Design review of a minibinder against a Rhodobacterales monooxygenase

The starting design was a 67-residue minibinder that laid two helices across a mostly helical patch of a monooxygenase from Rhodobacterales.

Target sequence: MITEIVQFKLPKDMQRARVIELFEATVQRWQSNSDLIRKQYLYDPATHTGGGIYLWTSLDAAKAAHDSAWCDMAEEIYGDRPDFTYFETPLVVDNAAGSVLRNV

Starting design: GPYDGLSPGERERLKEEFRRQRESNIALFYALLRRLRELKEAGAPREAIESTAAQIKATALAYLAAN

On the binder's first helix, I26, F29 and Y30 together covered target A69, D72, M73 and E76, while R22 formed a salt bridge with target D67. On the second, A60, Y63 and L64 met a hydrophobic surface made of target W70, M73 and I77, with binder I56 and K57 alongside target E76. Binder L61, A65 and N67 reached target L22, A25 and R29, respectively. All structures and outcomes here are computed predictions, untested by experiment.

1. Changing I to L at position 26 decreased predicted affinity. I26 had rested against target A69 and M73, whereas the leucine variant could not be placed reliably. The two side chains are equal in size and similarly hydrophobic, so the branching of isoleucine may fit this spot better. The starting design remained the working design.

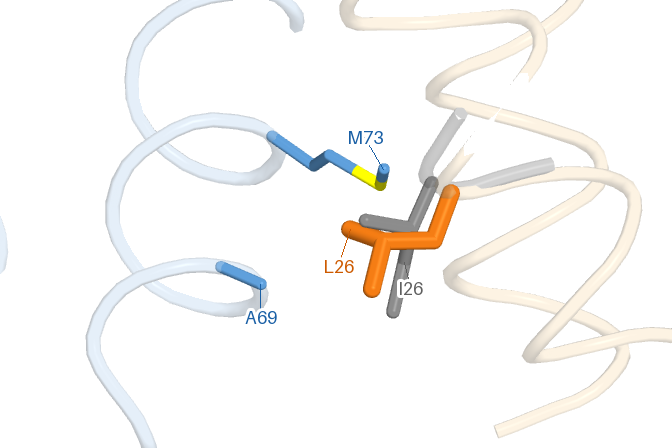
I to L at position 26 beside target A69 and M73, with the old side chain in gray, the new one in orange and target residues in blue. Here and below, any dashes link polar atoms that lie close in one sampled model; only those that persist from model to model count as bonds in the text.

2. With I to L at position 56, predicted affinity was essentially unchanged. Leucine lay against target E76 just as isoleucine had, and binder L61 picked up a contact with target I77. This position seemed less sensitive to shape than position 26. The change was not kept.

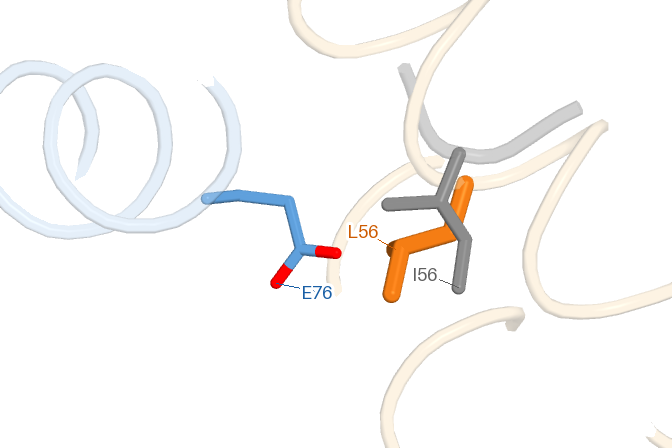
I to L at position 56, shown with target E76.

3. The variant combining F to W at position 18, L to K at position 33 and A to S at position 65 was predicted to bind far better. L33 had only grazed target E76, but K33 formed a salt bridge with it. W18 made no consistent contact, where F18 had brushed target S32, and S65 sat against target A25 as alanine had. Giving the target's carboxylate a positive partner is a plausible explanation, although no variant separated the three changes. All three entered the working design.

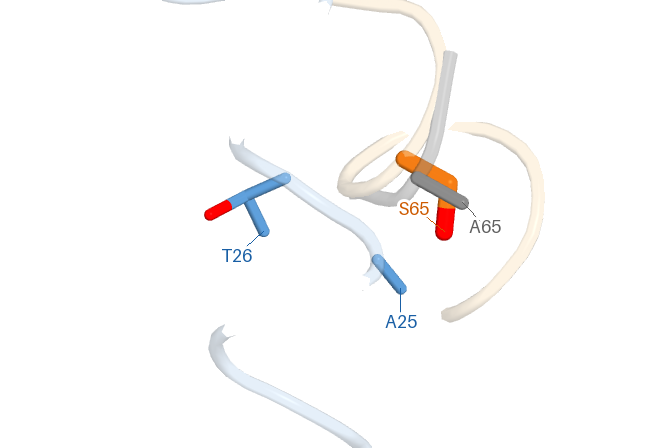
A to S at position 65, shown with target A25 and T26.

4. Together, R to K at position 22, F to A at position 29 and S to H at position 65 were computed to be highly unfavorable. R22 had paired with target D67, F29 had spanned target D72, M73 and E76, and S65 had touched target A25. No dependable binding arrangement emerged for the variant. Removing the aromatic ring probably left part of the central surface uncovered, but the other changes may also have contributed. None was carried forward.

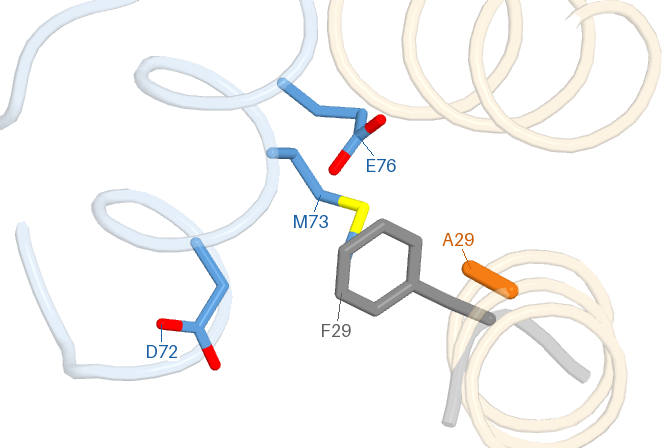
F to A at position 29, shown with target D72, M73 and E76.

5. Changing Y to N at position 30, A to R at position 60 and N to Y at position 67 sharply decreased predicted affinity. Y30 had hydrogen-bonded to target D72, A60 had nestled among target M73, E76 and I77, and N67 had made a backbone hydrogen bond with target R29. The variant's placement was too uncertain to assign new contacts. Arginine may have been too bulky and charged for the alanine site, and asparagine too short to reach target D72. The working design stayed as it was.

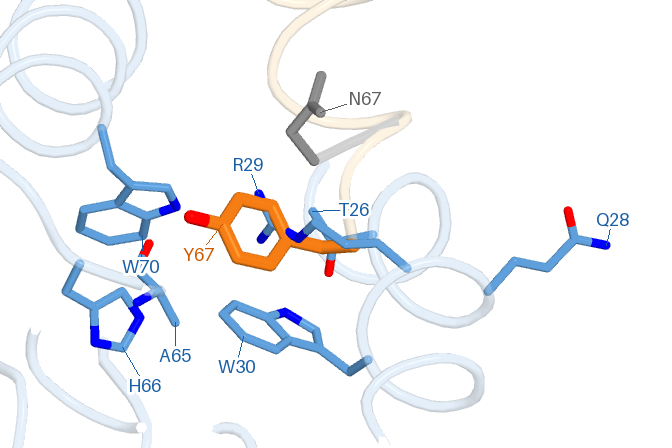
N to Y at position 67, with the variant laid onto the earlier design's pose near target T26, Q28, R29, W30 and W70.

6. A single change, N to P at position 67, greatly increased predicted affinity. Proline gave up the backbone hydrogen bond with target R29 and only skimmed target Q28, R29 and S32, so its own contacts explained little. Elsewhere, binder P2 met target Q31, binder Y3 hydrogen-bonded to the backbone of target S32, and binder W18 settled against that same serine. The salt bridge from binder R22 to target D67 disappeared. Proline restricts the backbone, and a stiffer chain end may have favored a seating that engaged this extra edge of the target. This variant became the working design.

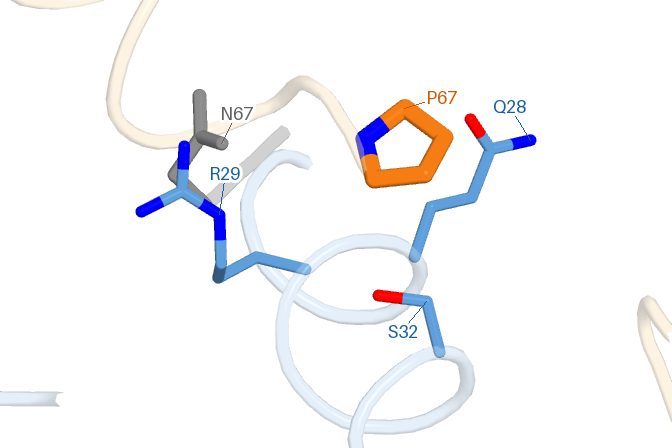
N to P at position 67, with the old binder laid onto the new pose beside target Q28, R29 and S32.

7. The change of S to T at position 65 was computed to be roughly neutral. In the working design, S65 both touched target A25 and hydrogen-bonded to its backbone. Threonine kept the contact without the bond, and binder Y3 lost its hydrogen bond and W18 its packing at target S32. These interactions therefore appeared dispensable. Serine was retained.

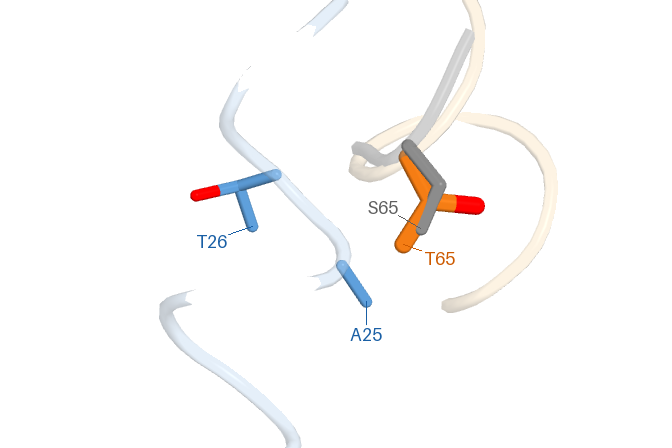
S to T at position 65, shown with target A25 and T26.

8. With P to T at position 2, L to V at position 64 and S to L at position 65, the binder was predicted to bind far worse. T2 lost proline's contacts with target Q31 and S32. V64 still met target M73 and I77 and added a backbone hydrogen bond with target R29, but no longer reached target W70. L65 touched target L22 and A25 without serine's hydrogen bond. Binder Y3, K57 and Y63 also lost interactions. Thinner coverage of the hydrophobic surface may have combined with a looser edge, and the set was dropped.

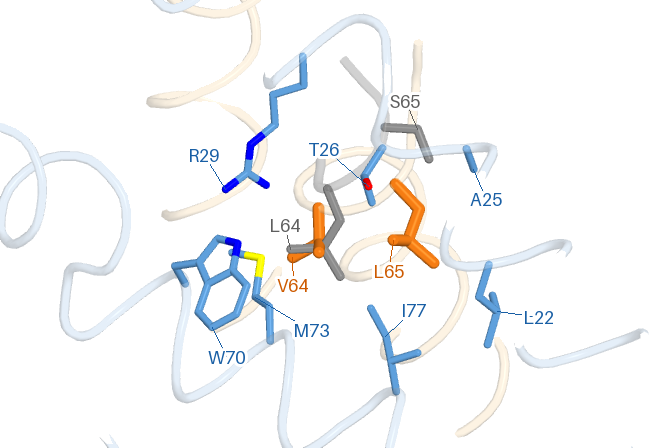
L to V at position 64 and S to L at position 65, shown with target L22, A25, R29, W70, M73 and I77.

9. Changing K to E at position 57 left predicted affinity about level. K57 had lain along target E76 and hydrogen-bonded to its backbone, while E57 made only glancing contact with target E76 and I77. A charge reversal beside an acidic residue might have been costly, so its tolerance suggested that this side chain could turn toward solvent. The working design kept lysine.

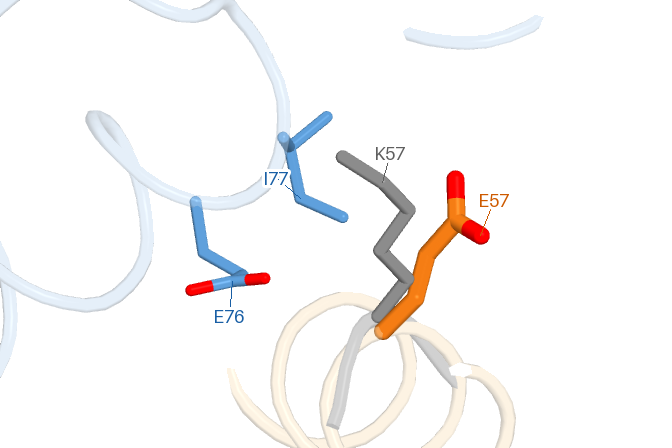
K to E at position 57, shown with target E76 and I77.

10. The variant with I to A at position 56 was predicted to bind about as well as the working design. Alanine scarcely reached target E76, which isoleucine had leaned on, but binder K33 now lay against that glutamate and binder L61 met target L22. Some contacts with target S32 and R29 fell away. Either bulk at position 56 mattered little or neighboring residues compensated. The change was not adopted.

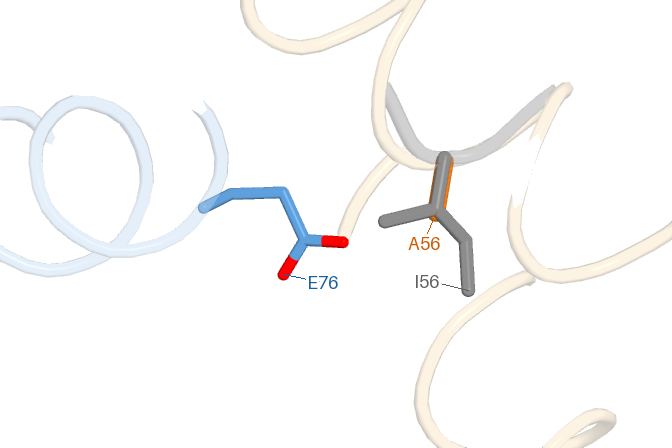
I to A at position 56, shown with target E76.

11. Combining A to M at position 60, L to M at position 61 and Y to I at position 63 caused a large decrease in predicted affinity. M60 kept alanine's partners, target M73, E76 and I77, and M61 firmed up a light contact with target L22. Y63 had covered target R29, W70 and M73, with a backbone hydrogen bond to the arginine, whereas I63 reached only the methionine. Binder R22 regained its salt bridge with target D67, but binder P2 and Y3 lost interactions around target Q31 and S32. Loss of the broad ring and crowding at position 60 were both plausible causes. The set was rejected.

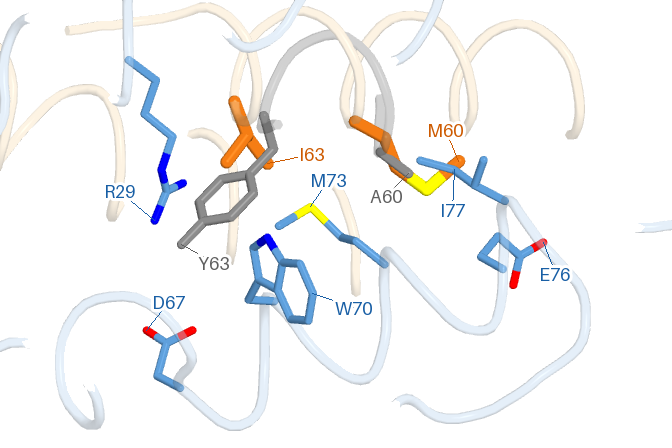
A to M at position 60 and Y to I at position 63, shown with target R29, D67, W70, M73, E76 and I77.

12. Changing A to Y at position 66 made no appreciable difference to predicted affinity. Both residues formed a backbone hydrogen bond with target R29, and the added ring found no partner of its own. Binder P2 lost contact with target Q31 and S32 at no evident cost. Alanine stayed in the working design.

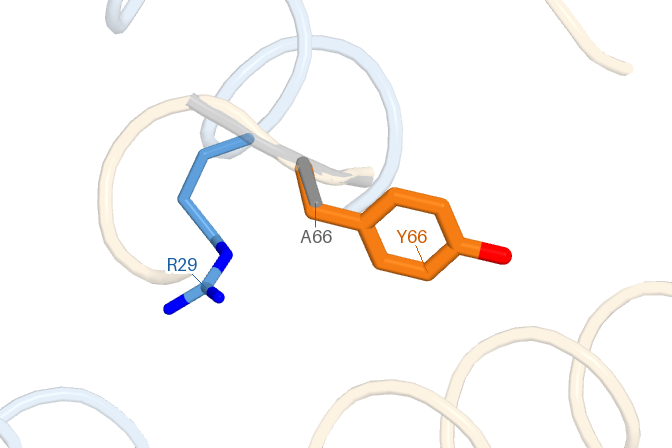
A to Y at position 66, shown with target R29.

13. The combination of I to G at position 26, Y to R at position 63 and L to K at position 64 was computed to be strongly unfavorable. All three original residues had touched target M73, and between them they also covered target R29, A69, W70 and I77. The variant had no trustworthy modelled position on the target. Glycine removes packing and tends to weaken a helix, and the two new positive charges probably suited neither the hydrophobic surface nor nearby target R29. Their separate effects were unknown, and none was kept.

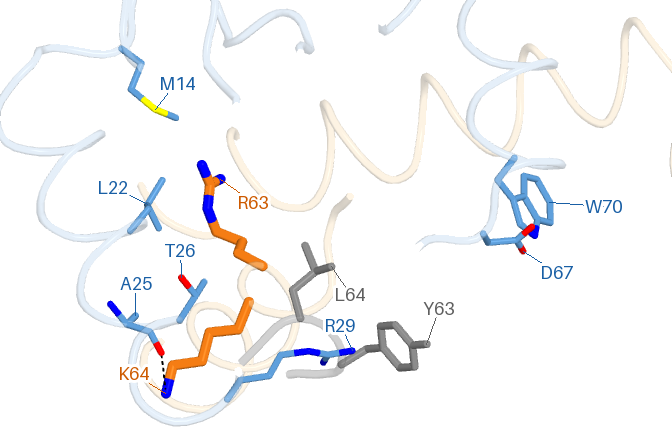
L to K at position 64 and Y to R at position 63, shown with target L22, A25, T26, R29, D67 and W70.

14. After a change of I to V at position 56, predicted affinity held steady. Valine, one carbon smaller, preserved the contact with target E76, while binder P2 slipped away from target S32. As with leucine and alanine, the exact shape here seemed unimportant. The working design was unchanged.

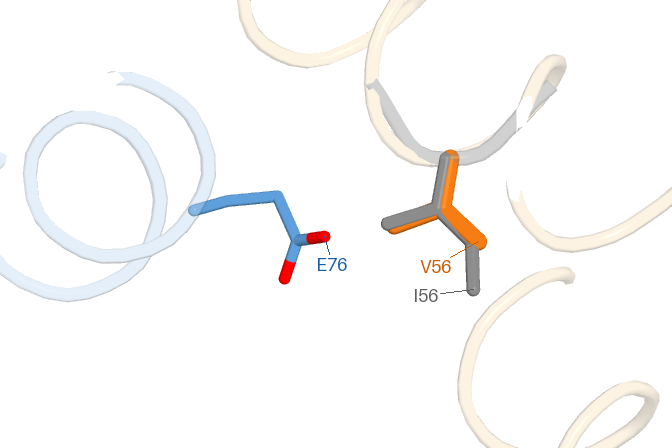
I to V at position 56, shown with target E76.

15. A variant carrying I to R at position 56, A to S at position 60 and L to V at position 61 was predicted to bind worse. R56 added a salt bridge to the existing contact with target E76, and S60 hydrogen-bonded to that glutamate where alanine had simply rested on it. V61 met target I77 more firmly than leucine had. However, binder K33 lost its salt bridge and K57 its packing at target E76, and binder L64 lost target M73. The new polar partners may merely have displaced an existing one while disturbing the hydrophobic center. The changes were discarded.

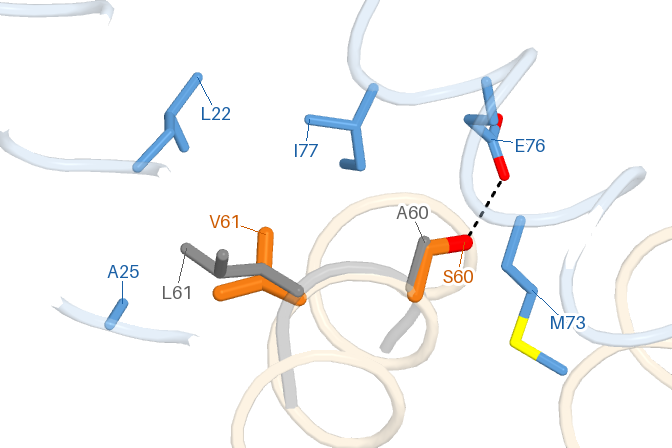
A to S at position 60 and L to V at position 61, shown with target L22, A25, M73, E76 and I77.

16. Making F to Y at position 29, I to V at position 56 and K to H at position 57 together was computed to be about neutral. Y29 kept the ring's contacts with target M73 and E76 but not D72. V56 stayed against target E76, and position 57 shifted from that glutamate to target I77. Preserving an aromatic ring at position 29 probably preserved the useful packing. The set was not carried forward.

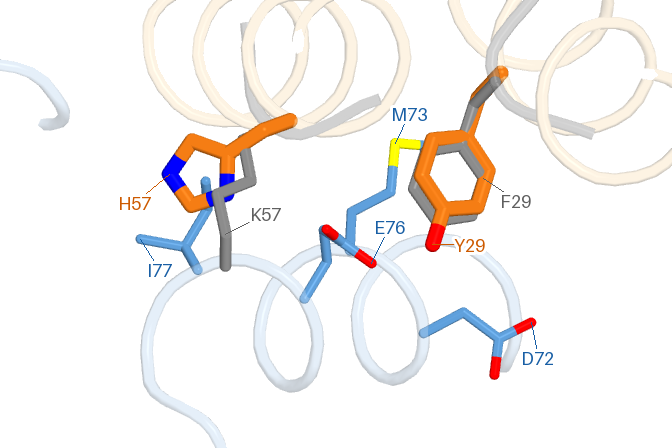
F to Y at position 29 and K to H at position 57, shown with target D72, M73, E76 and I77.

17. With L to K at position 61, L to F at position 64 and A to G at position 66, predicted affinity decreased. K61 replaced leucine's light contacts with a firmer one on target I77, but brought a positive charge near target R18. F64 kept leucine's partners and added target T26 and A74. G66 lost the backbone hydrogen bond with target R29, binder S65 came away from target A25, and binder K57 lost its packing against target E76. Charge repulsion, an oversized ring or a more flexible chain end could each have outweighed the wider contact. None of the changes was kept.

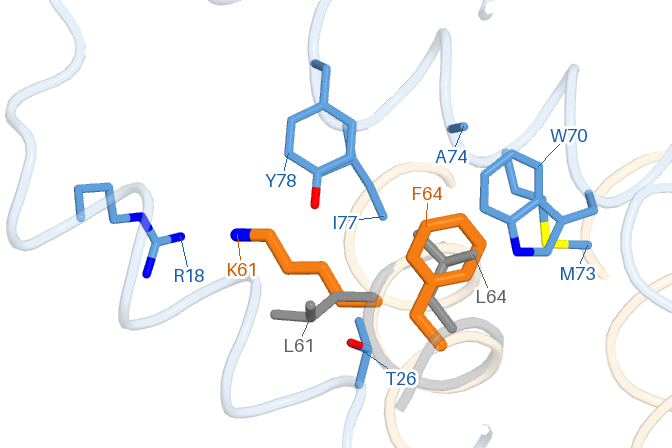
L to F at position 64 and L to K at position 61, shown with target R18, T26, W70, M73, A74 and I77.

The best design overall was variant 6, which was predicted to bind far better than the starting design and had a confidently modelled interface. It carried F to W at position 18, L to K at position 33, A to S at position 65 and N to P at position 67.

Final design: GPYDGLSPGERERLKEEWRRQRESNIALFYALKRRLRELKEAGAPREAIESTAAQIKATALAYLSAP

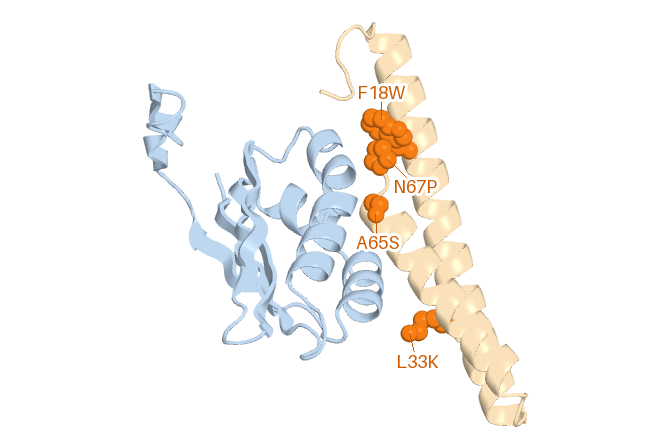
The whole final complex, with the target in pale blue, the binder in pale orange and the side chains that differ from the start as orange spheres.

The predictions favored a binder that covered target M73 and its neighbors A69, W70 and I77 with closely fitting, largely nonpolar side chains. That meant isoleucine at binder position 26, an aromatic ring at 29, a small alanine at 60, tyrosine at 63 and leucine at 64, although only position 26 was tested alone. Around this center they favored binder Y30 bonded to target D72, binder K33 paired with target E76, and proline at position 67, the one change shown to help by itself. Binder W18 and S65 arrived with K33, so the three shared the credit.

Binder positions 56, 57 and 66 accepted the single changes tried without improving, and position 65 accepted serine or threonine. The predictions disfavored combinations that shrank, enlarged or charged the central residues, crowded target E76 with extra polar partners, or put a positive charge near target R18, even when those variants made new contacts.